Student: The target is a DUF2793 domain-containing protein from an unclassified Ruegeria, possibly just one domain of it. Its sequence is: MTVEPSPGGLSEGARLPDNAMVLINTAYYGLPPVESGWWYFKVDGQIYRANPSSRVILERVTHLANAAFKS

The starting design is a 93-residue minibinder: DLFKNGKLTFTFTYNGRTYTIVVEDNILRILDANGNVLRTINNSKESGEETWRHFEELLGIDESISFVDRDDDYRYTLTIDKEGQLWVRREPQ

Structure prediction before any mutation:
């Protein structure tokens, strides 16, 4: 389900900026478990799945987070 | 390097003691240099603030933990933001 985009959202296939932050307590926010090939990153209040080596964005998944996540 | 097989692992030294943090299967573990588990935190039940309190209690750290990844020469900093979210920041060395 597509949600209304936030300002500054990054596109699939783009590379994460250097200020992207690795989320540690992802399960607390209701995010599905991490799988090989990607991790969850935060950039400007949005959550992305991205390859941690290449830092290429696979998809934006902010809509999966529960109300505990504060953008 | 930090990310292998769906697992986040990093090792750092603080006040002359070495610790390892492992995040796997929604569980964060803090290990000492001998591999003993000092803390086990369920990421689905504890907020970033609650998780950070374990670091504060165990290590006396109240702001951040930094280390340098040997393979990519970036400085990694574990920190908690004002929204109570726990994350790792990557910076060029």
């Amino acid at each position: 389900m597509t949600v209304e985009p936030s300002p500054g959202g990054l596109s699939e296939g783009a590379r994460l900026p250097d200020n992207a932050m690795v989320l540690i307590n992802t399960a607390y926010y209701g995010l599905p478990p991490v799988e090989s090939g990607w991790w969850y990153f935060k950039v400007d209040g949005q959550i992305y799945r991205a390859n941690p080596s290449s830092r290429v964005i696979l998809e934006r998944v902010t809509h999966l987070a529960n109300a505990a996540f504060k953008s | 390097d930090l990310f292998k097989n769906g697992k986040l692992t990093f090792t750092f030294t603080y006040n002359g003691r070495t610790y390892t943090i492992v995040v796997e299967d929604n569980i964060l573990r803090i290990l000492d240099a001998n591999g003993n588990v000092l803390r086990t935190i369920n990421n689905s039940k504890e907020s970033g603030e609650e998780t950070w309190r374990h670091f504060e209690e165990l290590l006396g750290i109240d702001e951040s933990i930094s280390f340098v990844d040997r393979d990519d020469d970036y400085r990694y900093t574990l920190t908690i933001d004002k929204e109570g979210q726990l994350w790792v920041r990557r910076e060029p060395q």

Where does it sit?

Tutor: Along the target's strand from Met21 to Leu23, the loop at Ile24 and Asn25, and the helix carrying Tyr28, with Trp39 nearby. All structures and binding changes here are predictions, with nothing measured. Each design is compared with the best so far, the baseline.

Student: Will changing the binder's leucine 8 to isoleucine and arginine 90 to methionine let it engage the target more strongly?

Tutor: No, about as strongly, by prediction, so the baseline stays. Ile8 still touches the target's Trp39. Met90 lies against target Val22, giving up both a salt bridge to Asp18 and a repulsion from Arg55, which may offset each other.

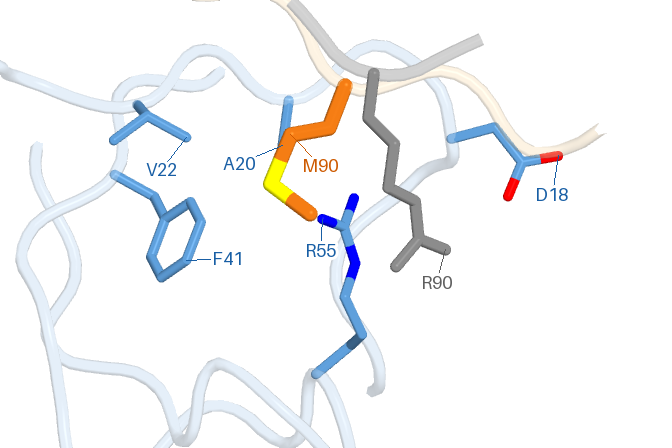
Arginine 90 to methionine near target Asp18, Val22 and Arg55, with the old side chain gray, the new orange and target residues blue. The close-ups each come from a single predicted structure, whose polar contacts are dashed; the description keeps to bonds found in a majority of the models.

Student: How does binding shift, if at all, with binder asparagine 43 to threonine?

Tutor: It shifts upward in the model, giving a new baseline. Thr43 still rests on target Asn25, though the backbone hydrogen bond with Tyr28 goes. Elsewhere, binder Asp1, Phe3 and Tyr74 gain contacts, so the branched threonine may settle the loop and reseat the binder.

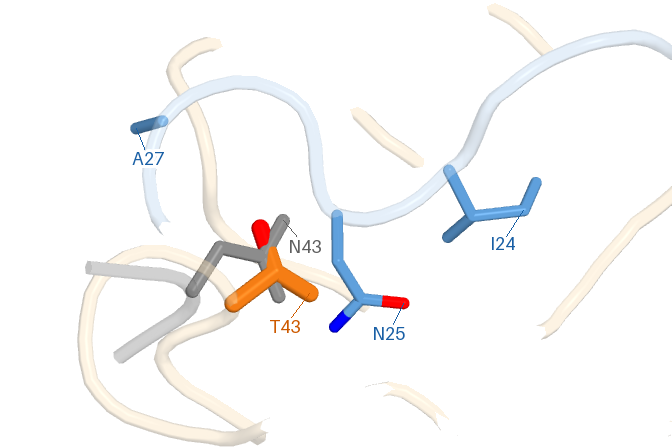
Asparagine 43 to threonine beside target Ile24, Asn25 and Ala27.

Student: Do binder aspartate 1 to glutamate and leucine 8 to tyrosine hurt binding?

Tutor: Yes, they are predicted to hurt. Glu1 keeps the hydrogen bond to target Ser53, and Tyr8 reaches Ile24 and hydrogen-bonds to Trp39. But binder Phe3, Tyr74 and Val88 lose contacts, perhaps displaced by the larger ring.

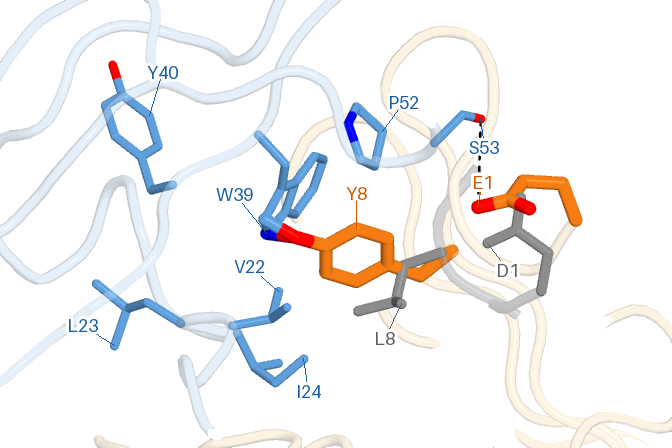
Leucine 8 to tyrosine and aspartate 1 to glutamate, with target Val22, Ile24, Trp39 and Ser53.

Student: Would you expect binder serine 47 to histidine to loosen the hold?

Tutor: Yes, the modelled hold loosens. Either residue leans on target Tyr28, so the ring gains no new partner, while binder Asp1 and Gln85 lose contact with target Ser53 and Lys70.

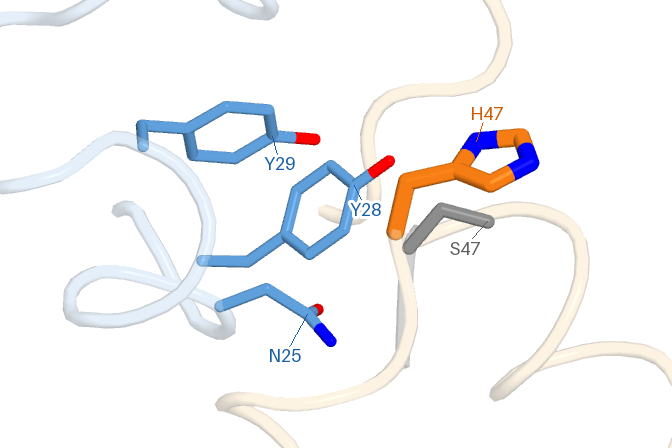
Serine 47 to histidine near target Asn25, Tyr28 and Tyr29.

Student: Is binding preserved, improved or reduced following binder tyrosine 14 to phenylalanine?

Tutor: Preserved, in the prediction. Neither ring steadily touches the target, so the hydroxyl seems dispensable. The baseline keeps tyrosine.

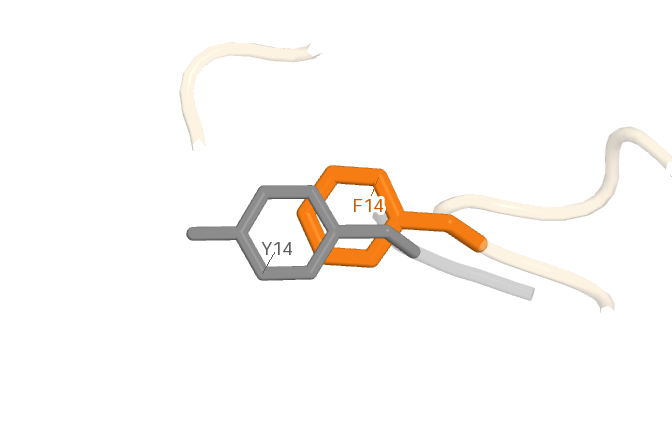
Tyrosine 14 to phenylalanine, with no target residue close enough to draw.

Student: Will binder aspartate 25 to arginine make it engage more strongly?

Tutor: Yes, more strongly, as computed, and this becomes the baseline. Aspartate had no lasting contact, whereas arginine grazes the target's Val34, Glu35, Ser36 and Trp39. Binder Asn26 now nestles against target Pro33 and Val34, hydrogen-bonding to the latter's backbone. A positive charge near Glu35 may draw this loop in.

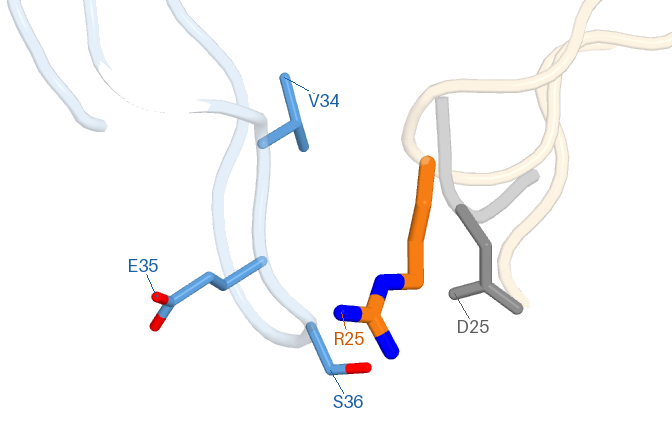
Aspartate 25 to arginine by target Val34, Glu35 and Ser36, with the old binder laid onto the new pose.

Student: How does binding shift with binder threonine 43 to methionine and glutamine 85 to glutamate?

Tutor: Sharply downward, the model says. Glu85 gains a salt bridge to target Lys42, but Met43 lacks threonine's hydrogen bonds to the target backbone at Ile24 and Thr26, pairing with Tyr28 instead. Binder Asn26 also leaves target Pro33 and Val34. Either substitution could be responsible.

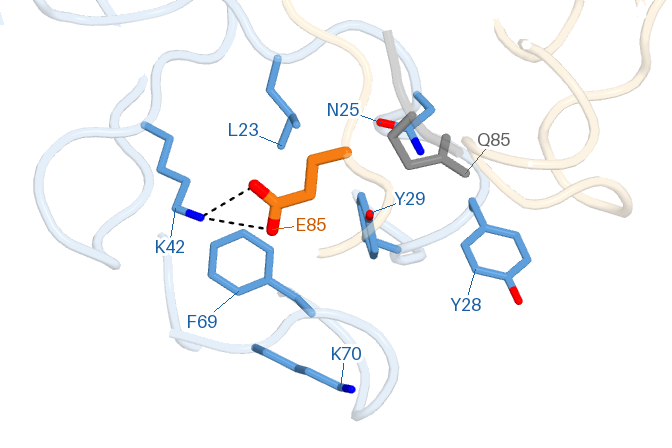
Glutamine 85 to glutamate among target Leu23, Tyr29, Lys42 and Phe69.

Student: Does binder glutamate 83 to threonine hurt binding?

Tutor: Yes, it lowers predicted binding. The shorter side chain keeps a hydrogen bond to target Tyr29 but no longer lies against Tyr28, which probably explains the cost.

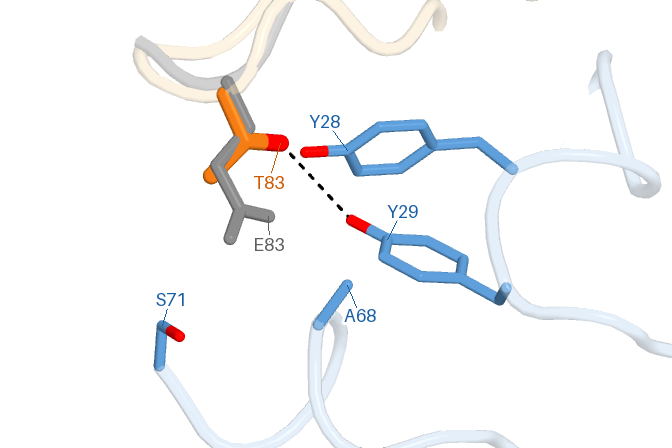
Glutamate 83 to threonine near target Tyr28 and Tyr29.

Student: Would you expect binder leucine 8 to valine and serine 47 to leucine to loosen the hold?

Tutor: Yes, greatly, in the prediction. Leu8 touched target Trp39 and the Ser47 backbone bonded to Asn25. The variant has no reliable placement on the target, so contacts cannot tell us why.

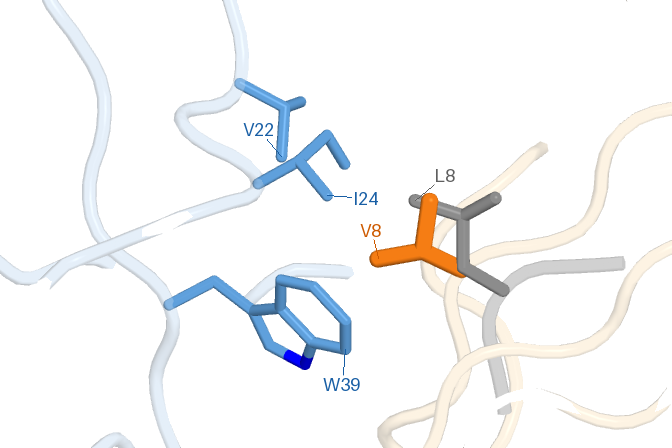
Leucine 8 to valine, laid onto the earlier pose near target Val22, Ile24 and Trp39.

Student: Is binding preserved, improved or reduced following binder leucine 8 to phenylalanine and leucine 86 to phenylalanine?

Tutor: Greatly reduced, as modelled. Both rings touch target Ile24, but position 86 loses its backbone hydrogen bond with that residue, and binder Val88 slips off target Val22. The added bulk may pry the paired strands apart.

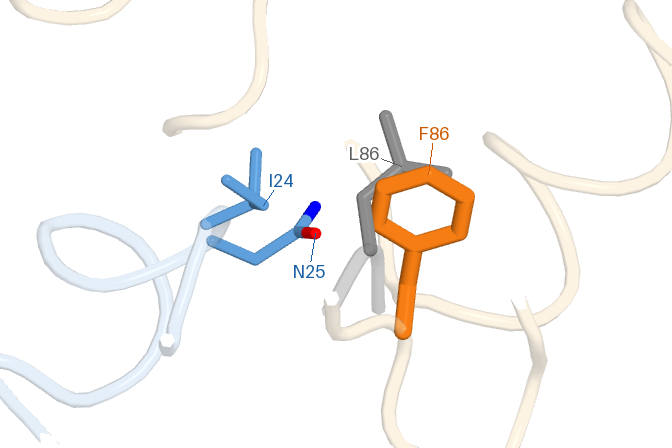
Leucine 86 to phenylalanine beside target Ile24 and Asn25.

Student: Will binder glutamine 85 to alanine make it engage more strongly?

Tutor: No, far less strongly, by prediction. Glutamine lay against target Tyr28 and Tyr29, while alanine reaches only Tyr29. Binder Glu83 loses its hydrogen bond to Tyr29, and new polar contacts elsewhere apparently fail to compensate.

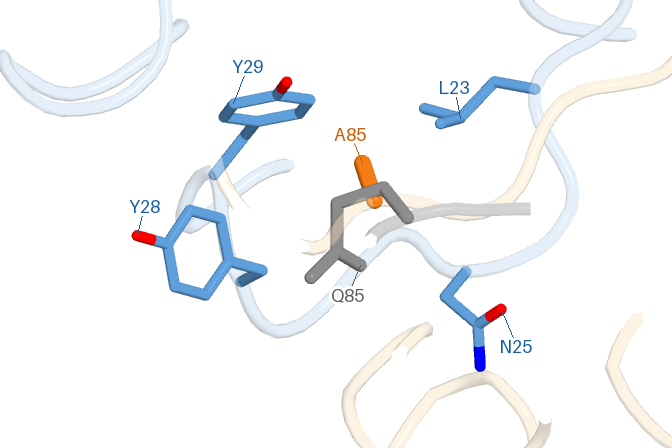
Glutamine 85 to alanine near target Leu23, Asn25, Tyr28 and Tyr29.

Student: How does binding shift with binder glutamate 83 to threonine and glutamine 85 to alanine together?

Tutor: Upward, in the model, making a new baseline although each alone was harmful. Both residues now rest on target Tyr28, and Thr83 hydrogen-bonds to it instead of Tyr29. Binder Gly84 and Thr43 gain backbone bonds to target Asn25 and Ala27, while other bonds to Ile24 and Asn25 go. Shortening both side chains may allow a closer fit that neither permits alone.

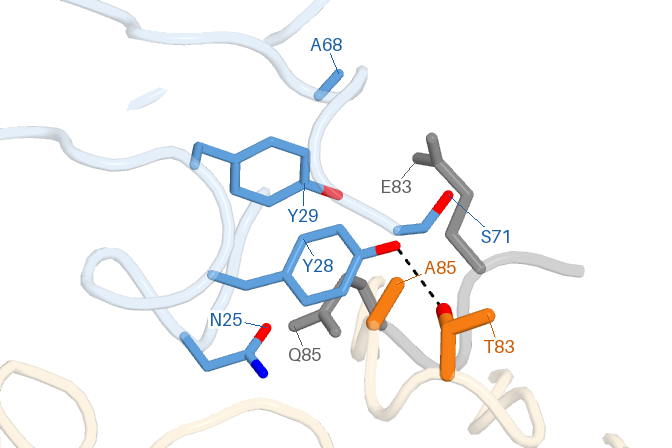
Glutamate 83 to threonine and glutamine 85 to alanine, with target Asn25, Tyr28 and Tyr29.

Student: Do binder glutamate 46 to glutamine and glycine 48 to histidine hurt binding?

Tutor: Yes, they are computed to hurt. Position 46 still only brushes target Ala27, and His48 presses on Tyr28, which glycine just skimmed. That added contact doesn't explain the decline.

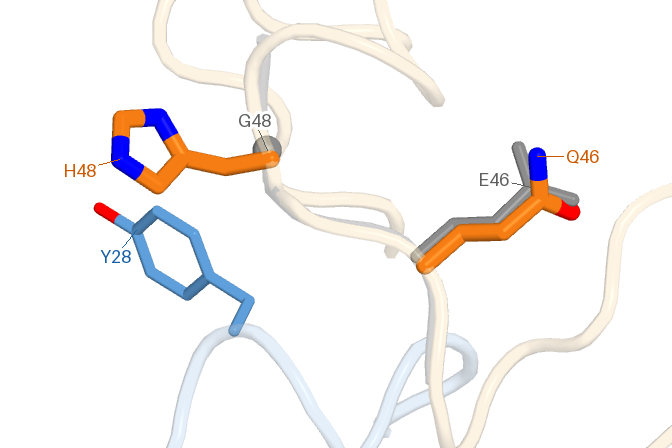
Glycine 48 to histidine and glutamate 46 to glutamine, with target Tyr28.

Student: Would you expect binder arginine 25 to tryptophan and tyrosine 74 to phenylalanine to loosen the hold?

Tutor: Yes, the predicted hold loosens greatly. Trp25 lies on target Ala27 and Pro33, away from Val34 and Ser36, which arginine grazed. Phe74 sits more firmly against target Asp18 than tyrosine did. This design alone cannot separate their effects.

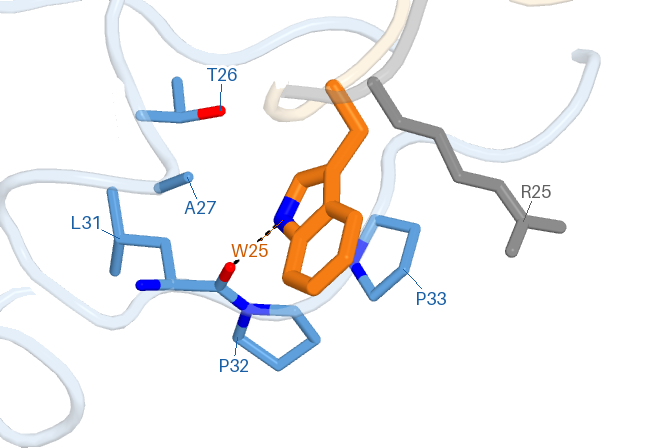
Arginine 25 to tryptophan near target Ala27 and Pro33, with the old binder laid onto the new pose.

Student: Is binding preserved, improved or reduced following binder valine 88 to lysine?

Tutor: Reduced, in the model. The backbone bond with target Val22 survives, but valine's contact with Ile24 disappears. A flexible, charged lysine probably suits this greasy patch poorly.

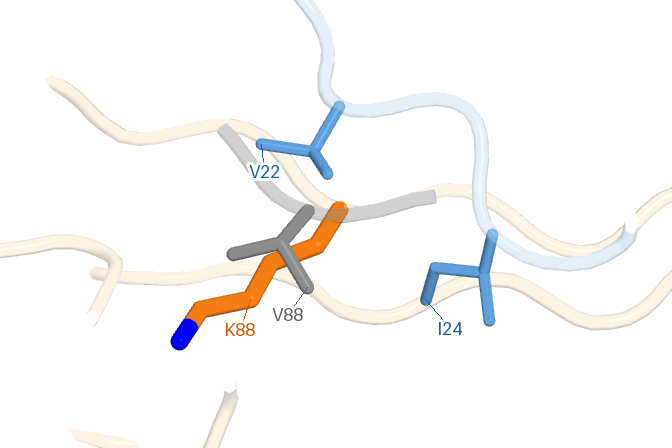
Valine 88 to lysine beside target Val22 and Ile24.

Student: Will binder asparagine 26 to isoleucine and threonine 43 to leucine make it engage more strongly?

Tutor: No, far less strongly, by prediction. Ile26 gives up target Pro33 and Val34, hydrogen bond included, and merely skims Ala27. Leu43 still touches target Ile24 and Asn25 but loses the backbone pairing with Thr26 and Ala27. Either loss could matter.

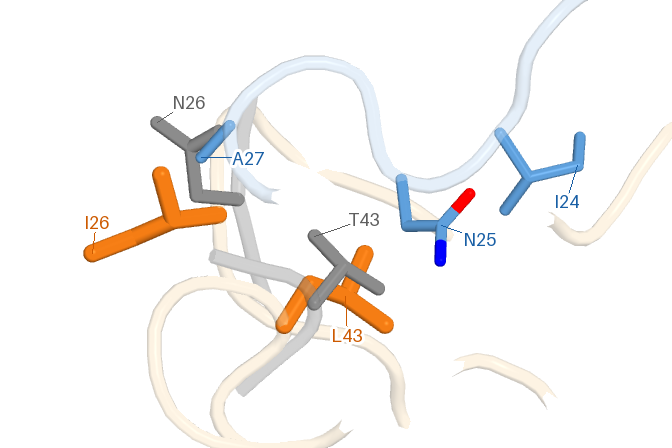
Threonine 43 to leucine and asparagine 26 to isoleucine near target Ile24, Asn25 and Ala27, with the old binder laid onto the new pose.

Student: How does binding shift with binder glutamate 46 to aspartate?

Tutor: The prediction hardly shifts, and the baseline stays. Both acids only brush target Ala27, so length seems unimportant here.

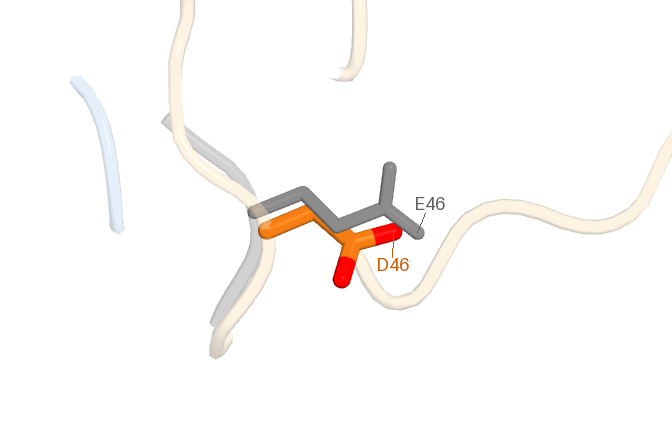
Glutamate 46 to aspartate, with no target residue near enough to draw.

Student: Does binder threonine 43 to glycine hurt binding?

Tutor: Yes, severely, as modelled. Glycine keeps the backbone bond with target Ala27 but loses that with Thr26, along with the packing against Ile24 and Asn25. Binder Asn26 and Ser44 lose contacts too, suggesting that threonine braces the surrounding loops.

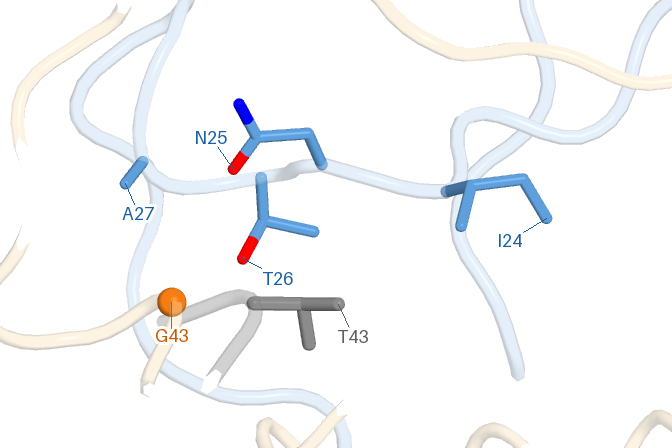
Threonine 43 to glycine beside target Ile24, Asn25, Thr26 and Ala27.

Student: Would you expect binder arginine 25 to tryptophan, on its own, to loosen the hold?

Tutor: Yes, the computed hold loosens greatly, even without the substitution at 74. The ring again settles on target Ala27 and Pro33. The binder moves and its Asn26 loses target Pro33 and Val34, so tryptophan seems to displace a useful neighbor.

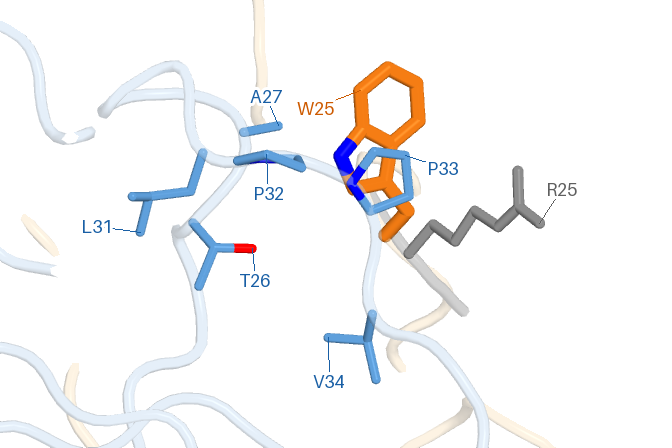
Arginine 25 to tryptophan near target Ala27, Pro33 and Val34, with the old binder laid onto the new pose.

Student: Which design is best overall?

Tutor: The one carrying Arg25, Thr43, Thr83 and Ala85. It has a confidently modelled interface and is predicted to bind far better than the start: DLFKNGKLTFTFTYNGRTYTIVVERNILRILDANGNVLRTINTSKESGEETWRHFEELLGIDESISFVDRDDDYRYTLTIDKTGALWVRREPQ

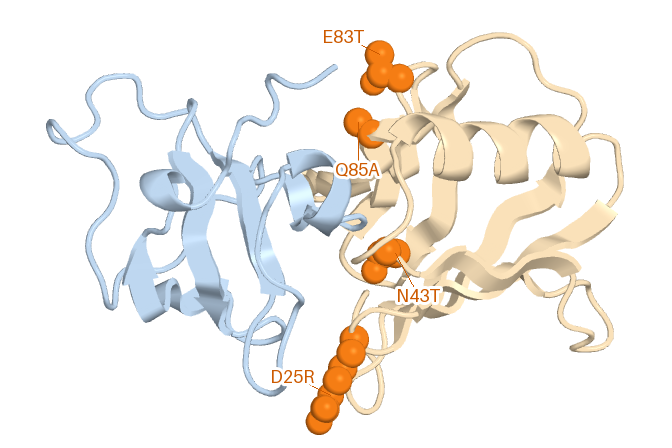
The final complex, with the target pale blue, the binder pale orange and side chains that differ from the start as orange spheres.

Student: What does this target want from a binder?

Tutor: The predictions favor a strand whose Leu86 and Val88 pair with the target backbone at Ile24 and Val22 while covering Ile24, with binder Phe3 and an aliphatic residue at 8 against target Trp39. They favor binder Thr43 against target Ile24 and Asn25, and Arg25 beside an Asn26 that holds target Pro33 and Val34. At target Tyr28, they favor the small Thr83 and Ala85, but only together.

On the binder, they disfavor lysine at 88, glycine at 43, tryptophan at 25 and histidine at 47. Aromatics at 8 or 86 and long hydrophobic residues at 43 also look risky, though they appear only alongside other substitutions.